# A nanobody on the strands of a DUF4177 protein

The surface this binder covers is a set of β-strands and adjoining loops on a DUF4177 domain-containing protein from Geodermatophilaceae. It mixes aromatic and aliphatic side chains with polar and charged ones. The binder is a nanobody (VHH) of 121 residues. All structures and binding outcomes here are computed predictions, with no assay behind them.

Target sequence: MPAPARAPGLGGLGWATGYRLGVPTWEYASVITANDAESQRAGVSVKLPGGQSERQQGDTSSVLNRLGSEGWELVSYHSSGAGTWGFEQFWLKRQSGS

Starting design: EVQLVESGGGLVQPGGSLRLSCAASGSIVDVFAMAWYRQAPGKGRELVAGILDSDRTNYADSVKGRFTISRDNAKNTLYLQMNSLRPEDTAVYYCAFLASSPGSPGFTFYWGQGTLVTVSS

The two are predicted to dock like this:
Amino acid sequence: MPAPARAPGLGGLGWATGYRLGVPTWEYASVITANDAESQRAGVSVKLPGGQSERQQGDTSSVLNRLGSEGWELVSYHSSGAGTWGFEQFWLKRQSGS
Amino acid sequence: EVQLVESGGGLVQPGGSLRLSCAASGSIVDVFAMAWYRQAPGKGRELVAGILDSDRTNYADSVKGRFTISRDNAKNTLYLQMNSLRPEDTAVYYCAFLASSPGSPGFTFYWGQGTLVTVSS
Repeated sequence: MPAPARAPGLGGLGWATGYRLGVPTWEYASVITANDAESQRAGVSVKLPGGQSERQQGDTSSVLNRLGSEGWELVSYHSSGAGTWGFEQFWLKRQSGS
Repeated sequence: EVQLVESGGGLVQPGGSLRLSCAASGSIVDVFAMAWYRQAPGKGRELVAGILDSDRTNYADSVKGRFTISRDNAKNTLYLQMNSLRPEDTAVYYCAFLASSPGSPGFTFYWGQGTLVTVSS
């Protein structure tokens, strides 16, 4: 049976001097939906950084998948409402330029 | 800070009418939905009527045909026309906006302090 190999050292990595640190920054978006008892779905809207909210075509899954293809990651979900209306809010983030 | 102020409540006889108003002040960027809720003594808060940014409306079954929700062109003022009032409509009426403020990526419910409507024979 061969003996376990030693883990390689950190030789060859140029991190001790001269490296620079990038601090990630994040931007956030939200998707809000409303459903009512009569229509099953009353709307889906997206609010992107720096913009007004915009109503979207399609269901919630297709909106979230489109945002995912643009680099957005879902990070939180909330639901609220009373009576015949339900509201859902999805919070997403993506790394902004560094 | 965003503040909602209701007005137009009062004492009215059965069969009477009232018009409630709700004015928003402060920095609201986007309004997704506006609604009137009510809470009778000893009961939970219930949706009375709602209106989305598309102008689609929804009403509790108990008020359909009697109450009308609307908003003006400023879209930061909400109204409830209440006709054919009944004693069971007695409650504190609250307006609510599901809206965002500057710098916020999301939407929050903002609530007014309420206005009392008493329907008494």

Numbering is sequential along each chain and follows no antibody scheme. Each step changes the binder and is compared with the current lead, the best design up to that point.

## The hydrophobic patch and its surroundings

In CDR3, L98 rests against the target's I32 and F87. Would L98T hurt the binder's grip?

No, predicted binding holds about steady, and the starting design remains the lead. T98 keeps target I32 but loses F87, while binder S100 gains a hydrogen bond to target K47. The gain may offset the loss.

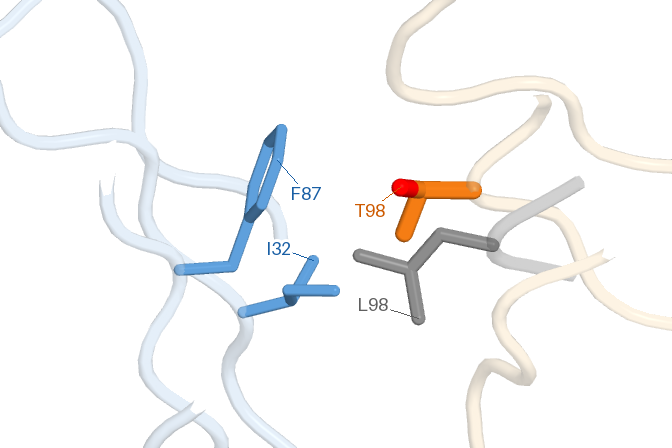
L98T beside target I32 and F87, with the old side chain gray, the new one orange and target residues blue. In every panel, a dashed line is a polar contact in that particular model; only those that persist from model to model count as bonds in the text.

F32 in CDR1 lies against target I32, T33, A34, S45 and F87. What consequence does F32D have for binding?

Predicted binding becomes far weaker, and no reliable bound arrangement emerges. A small, charged aspartate probably cannot replace the ring's nonpolar surface, and burying it would mean stripping away its water.

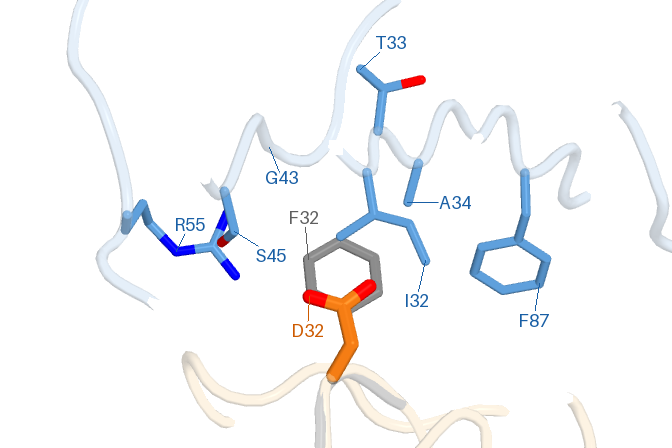
F32D laid onto the earlier design's pose, near target I32, T33, A34, S45 and F87.

In CDR2, S54 grazes target R55, and N58 hydrogen-bonds to T84 and leans on W85. F107 in CDR3 touches target I32 and makes a backbone hydrogen bond to Q89. How would you characterise the impact of S54P+N58Q+F107L on the bound state?

It is predicted to be greatly destabilised, with no dependable pose. Proline restricts the backbone, glutamine shifts the amide outward and leucine removes a ring. Any of these could be responsible.

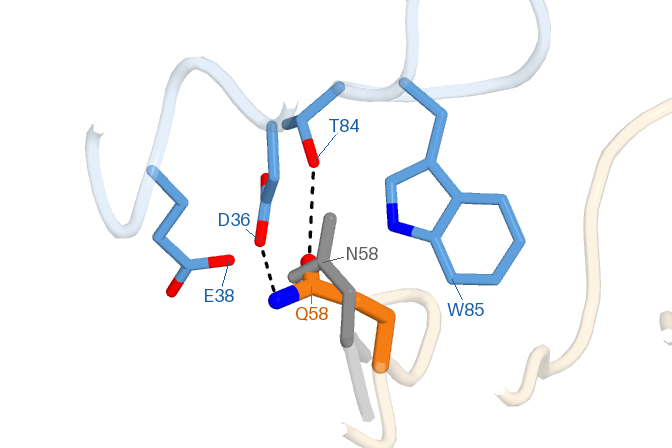
N58Q near target D36, E38, T84 and W85.

F32 covers the patch around target I32 and F87. In CDR3, S100 touches target K47, while P105 meets W91 and bonds through its backbone to S30. Is F32L+S100Y+P105I favourable for binding?

No, it is predicted to be very unfavourable, and the binder cannot be placed with confidence. Leucine may cover the patch less well than a flat ring, but its effect cannot be separated from the CDR3 changes.

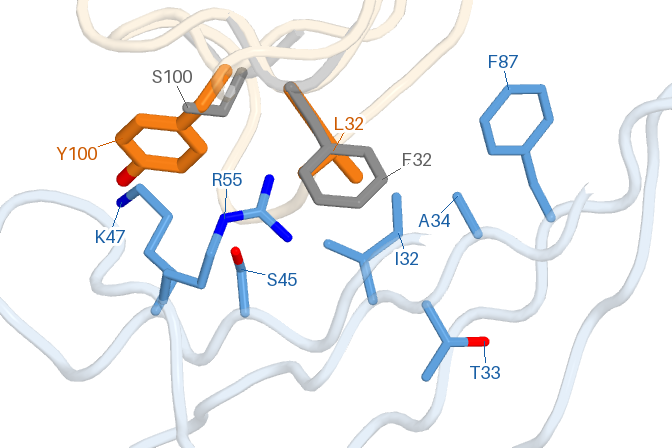
F32L and S100Y laid onto the earlier design's pose, near target I32, K47 and F87.

## The edge around target K47 and R55

V29 in CDR1 only brushes target Q52. True or false: V29D would boost affinity.

True, predicted affinity goes up, and this variant becomes the lead. D29 forms a salt bridge with target K47 and a hydrogen bond to Q52, and the binder's D30 also pairs with K47. A carboxylate probably suits this polar, positively charged edge better than a nearly idle valine.

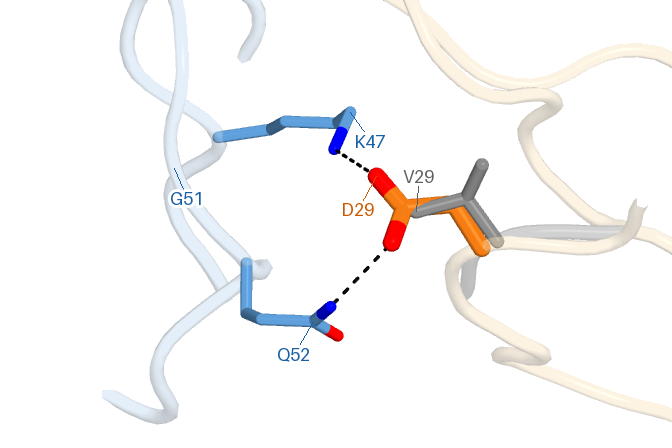
V29D beside target K47, G51 and Q52.

S54 in CDR2 makes only glancing contact with target R55. Would S54Y loosen the binder's hold?

Yes, it is predicted to weaken binding, so S54 stays. Y54 lies against target R55 and hydrogen-bonds to S45. Binder N58 gains a bond to target D36, and binder S101 and S104 gain backbone bonds to K47. However, binder D30 loses its salt bridge to K47. That loss may matter, though the contacts do not clearly explain the decline.

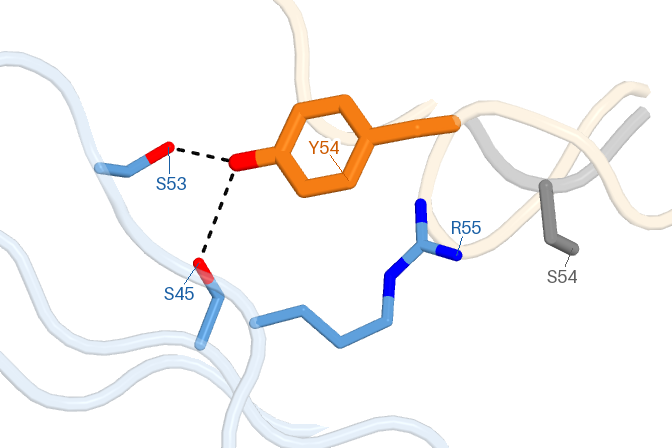
S54Y beside target S45, S53 and R55.

A33 in CDR1 touches target F87, and D53 in CDR2 forms a salt bridge with target R55. F107 meets target I32 and K47 and bonds through its backbone to Q89. What does A33M+D53Y+F107W do to binding?

Predicted binding becomes stronger, and all three changes enter the lead. M33 reaches target W85 as well as F87, and Y53 lies against R55. W107 keeps the backbone bond and spreads across target S30, I32, S45, V46, K47, S53 and Q89.

The binder's D30 switches its salt bridge from target K47 to R55, and D29 takes over its bond to the backbone of target S53. Larger side chains plausibly fill spare room while the charges find new partners, but no single change can take the credit.

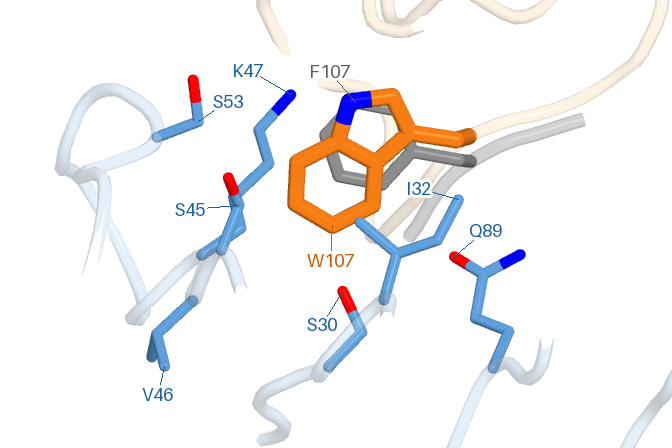
F107W among target S30, I32, S45, V46, K47, S53 and Q89.

## The face around target I32, W85 and F87

In the current lead, F32 contacts target I32, T33, A34 and F87. Y53 rests on target R55, and L98 on I32 and F87. How does F32Y+Y53S+L98W affect the bound state?

The modelled complex is strongly destabilised. Y32 gains a hydrogen bond to the backbone of target G43 but loses T33. Binder S53 hydrogen-bonds to target R55, and W98 keeps I32 but loses F87. The new polar bonds apparently fail to repay the lost packing.

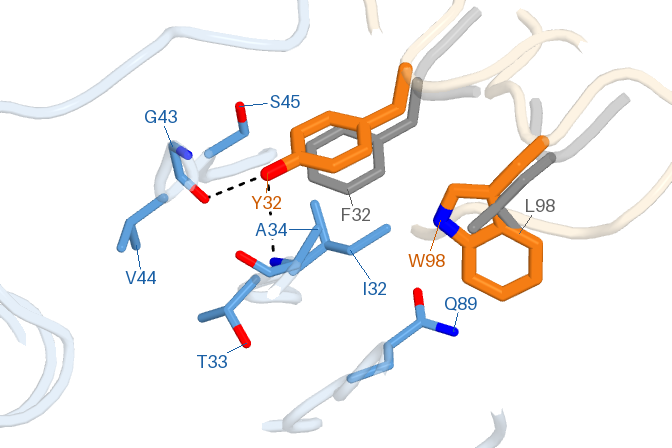
F32Y and L98W near target I32, T33, A34, G43 and S45.

Besides F32 on the hydrophobic patch, consider G50 in CDR2, which grazes target W85, and F109 in CDR3, which grazes target S80. Could you say whether F32Y+G50P+F109D favours binding?

It is predicted to be highly unfavourable, and no trustworthy pose is found. Proline could distort the strand leading into CDR2, and aspartate could remove support from CDR3. The hydroxyl on Y32 is also a suspect.

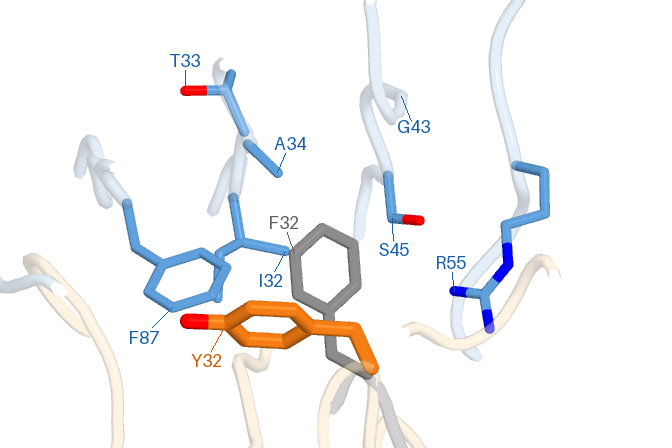
F32Y laid onto the earlier design's pose, near target I32, T33, A34, G43 and F87.

The same binder positions, facing the target's patch, W85 and S80, can take other side chains. True or false: F32Y+G50R+F109M would raise affinity.

False; predicted affinity drops sharply, and the binder's placement is again uncertain. Methionine keeps position 109 nonpolar, but arginine puts bulk and charge where there was no side chain. With Y32 also present, the cause remains open.

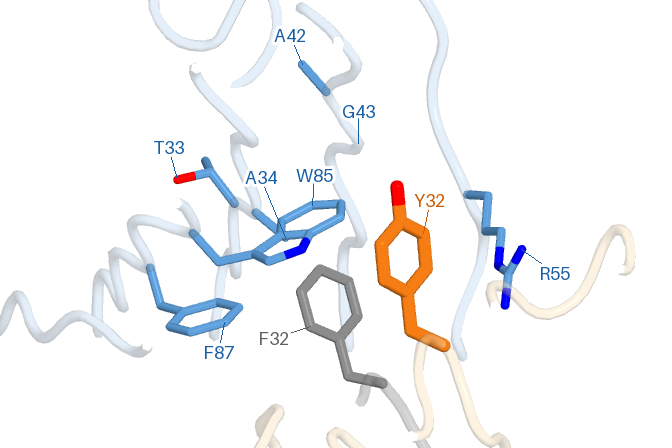
F32Y near target T33, A34, G43, W85 and F87.

I51 in CDR2 skims target W85, Y53 lies on target R55, and S100 now only brushes target K47. Would I51F+Y53W+S100K hurt the grip?

Yes, predicted binding weakens greatly, with no convincing pose. The bigger rings may crowd CDR2, and K100 may repel target K47, though neither idea is tested alone.

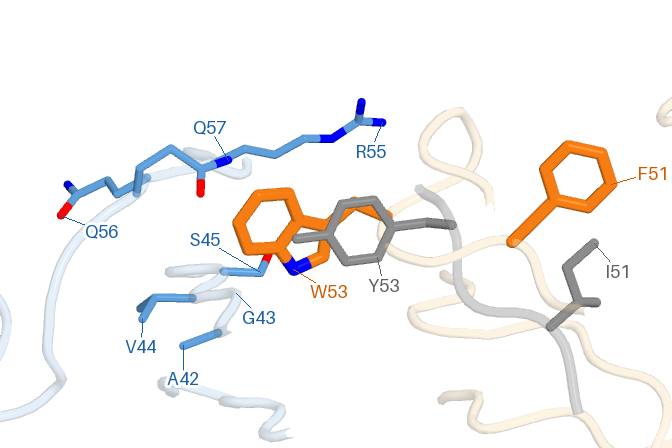
Y53W and I51F near target G43, V44, S45 and R55.

G50 sits at the fringe of target W85. What follows for binding from G50D alone?

Binding is predicted to become much weaker, and the complex has no well-defined arrangement. This isolates position 50. Glycine probably leaves space or backbone freedom that aspartate cannot, which would also fit the results with proline and arginine. A residue with little contact can still matter greatly.

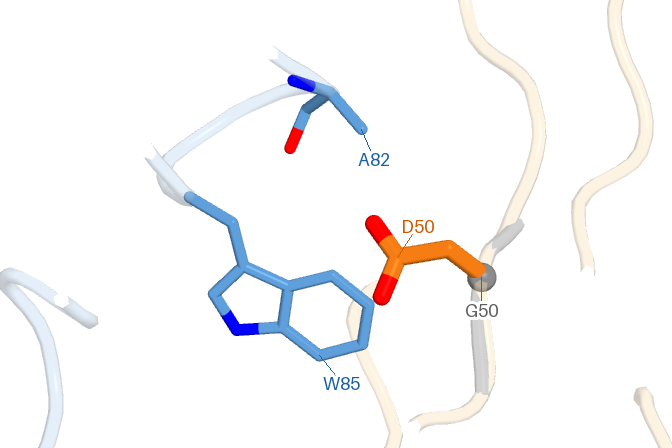
G50D laid onto the earlier design's pose, beside target A82 and W85.

## Across the strands to the flanking loops

M33 touches target W85 and F87, Y53 rests on R55, and W107 spans the strands from target S30 to S53. How would you describe the bound state after M33A+Y53D+W107Y?

It is predicted to be much less stable. A33 loses target W85, while D53 regains its salt bridge with R55. Y107 hydrogen-bonds to target S45 and S53 and holds on to I32 and Q89, but covers less surface. Binder D29 also loses its bond to the target S53 backbone. Again, polar bonds seem a poor exchange for broad packing.

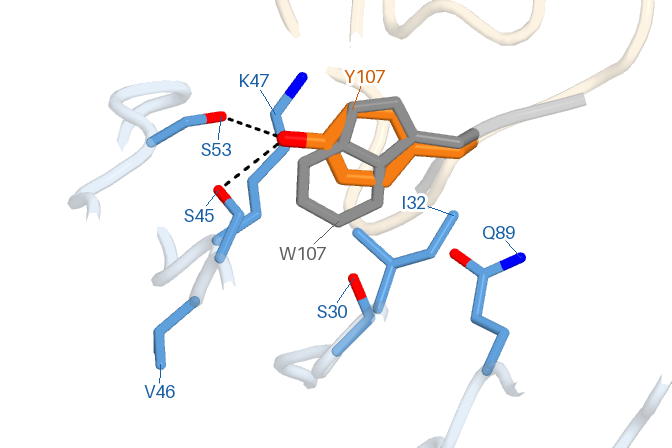
W107Y among target S30, I32, S45, V46, K47, S53 and Q89.

Y53 lies against target R55, and T57 in CDR2 grazes W85. G106 in CDR3 lightly touches target S30, K47, Q89 and W91. Is Y53R+T57N+G106R a favourable combination?

No, the prediction is strongly unfavourable. R53 hydrogen-bonds to target S45 but puts a positive charge beside R55. N57 still only grazes target W85, and R106 leans on W91. Despite a few gains elsewhere, binder L52 loses target F87 and binder N58 loses a bond to the A82 backbone. Charge repulsion is a plausible contributor, as is the loss of a flexible glycine.

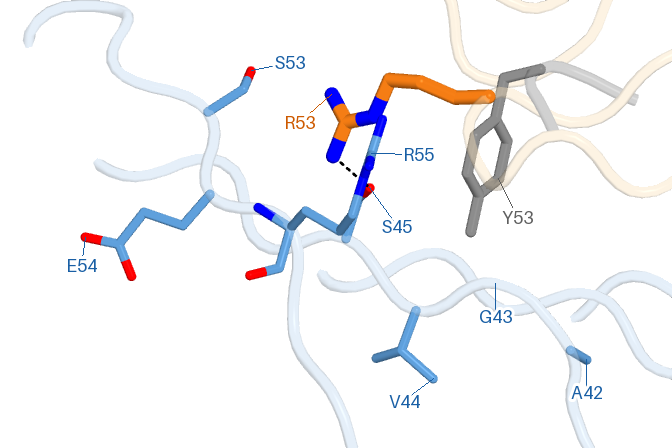
Y53R near target G43, S45, E54 and R55.

D29 pairs with target K47, touches Q52 and bonds to the backbone of S53. Y53 rests on target R55, and W107 stretches across the strands. True or false: D29V+Y53D+W107F would increase affinity.

False; computed affinity goes down. V29 makes no lasting contact, D53 pairs with target R55, and F107 loses packing with target S30, S45, V46 and Q89. Binder D30 returns from target R55 to K47. This variant is the starting design plus A33M, so methionine alone does not reproduce the lead's predicted gains.

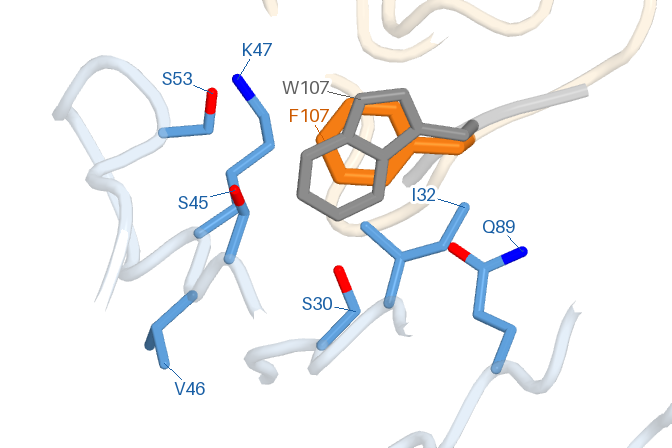
W107F among target S30, I32, S45, V46, K47, S53 and Q89.

N58 touches target W85 and hydrogen-bonds to T84 and the A82 backbone. P102 in CDR3 has no lasting contact, while P105 meets target W91 and makes a backbone bond to S30. Would N58W+P102E+P105V weaken the binder's grip?

No, the predicted grip improves, and this variant becomes the lead. W58 lies along target G83, T84 and W85, keeping a bond to T84 but not A82. V105 retains the proline's contacts and adds target Y28. E102 only brushes target K47, to which binder S104 gains a hydrogen bond. Wider packing at both ends of the interface is a likely reason, though the individual contributions are unresolved.

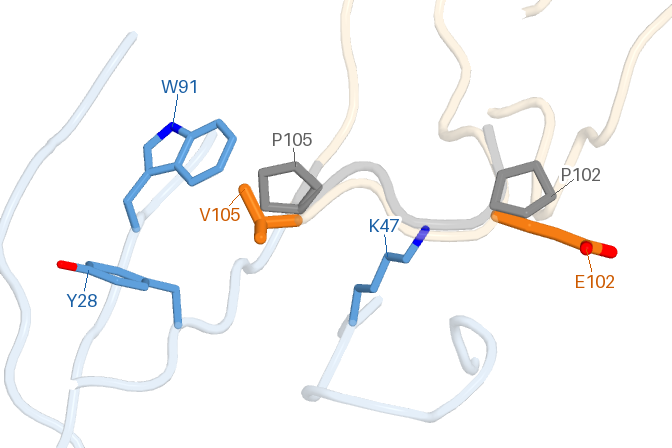
P105V and P102E near target Y28, K47 and W91.

## What this target wants from a binder

The best design overall carries V29D+A33M+D53Y+N58W+P102E+P105V+F107W. It is predicted to bind far better than the start, with moderate confidence in the modelled interface.

Final design: EVQLVESGGGLVQPGGSLRLSCAASGSIDDVFMMAWYRQAPGKGRELVAGILYSDRTWYADSVKGRFTISRDNAKNTLYLQMNSLRPEDTAVYYCAFLASSEGSVGWTFYWGQGTLVTVSS

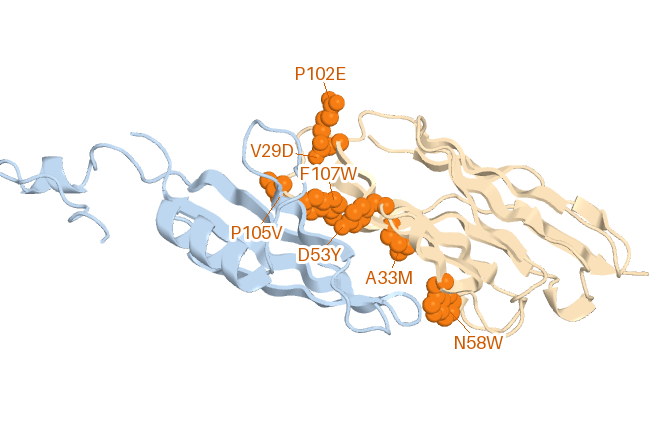
The whole final complex, with the target pale blue, the binder pale orange and side chains that differ from the start as orange spheres.

The predictions favour a nonpolar centre, with binder F32, M33, L52 and L98 covering the patch formed by target I32, W85 and F87. Position 98 also tolerates threonine. Around this centre they favour broad packing: W107 across the strands, Y53 against target R55, W58 along the G83–T84 loop, and V105 against Y28 and W91. These residues, like M33, arrived in groups, so their separate worth is uncertain.

At the rim, the predictions favour complementary charges: binder D29 with target K47, the one gain traced to a single change, along with D30 with target R55 and R56 with target D36. Backbone hydrogen bonds from CDR3 to target S30, K47 and Q89 complete the fit.

They most clearly disfavour aspartate at binder positions 32 and 50 and tyrosine at 54. More tentatively, they argue against any replacement of F32 or G50, against positive charges facing target K47 or R55, and against trading broad packing for extra hydrogen bonds.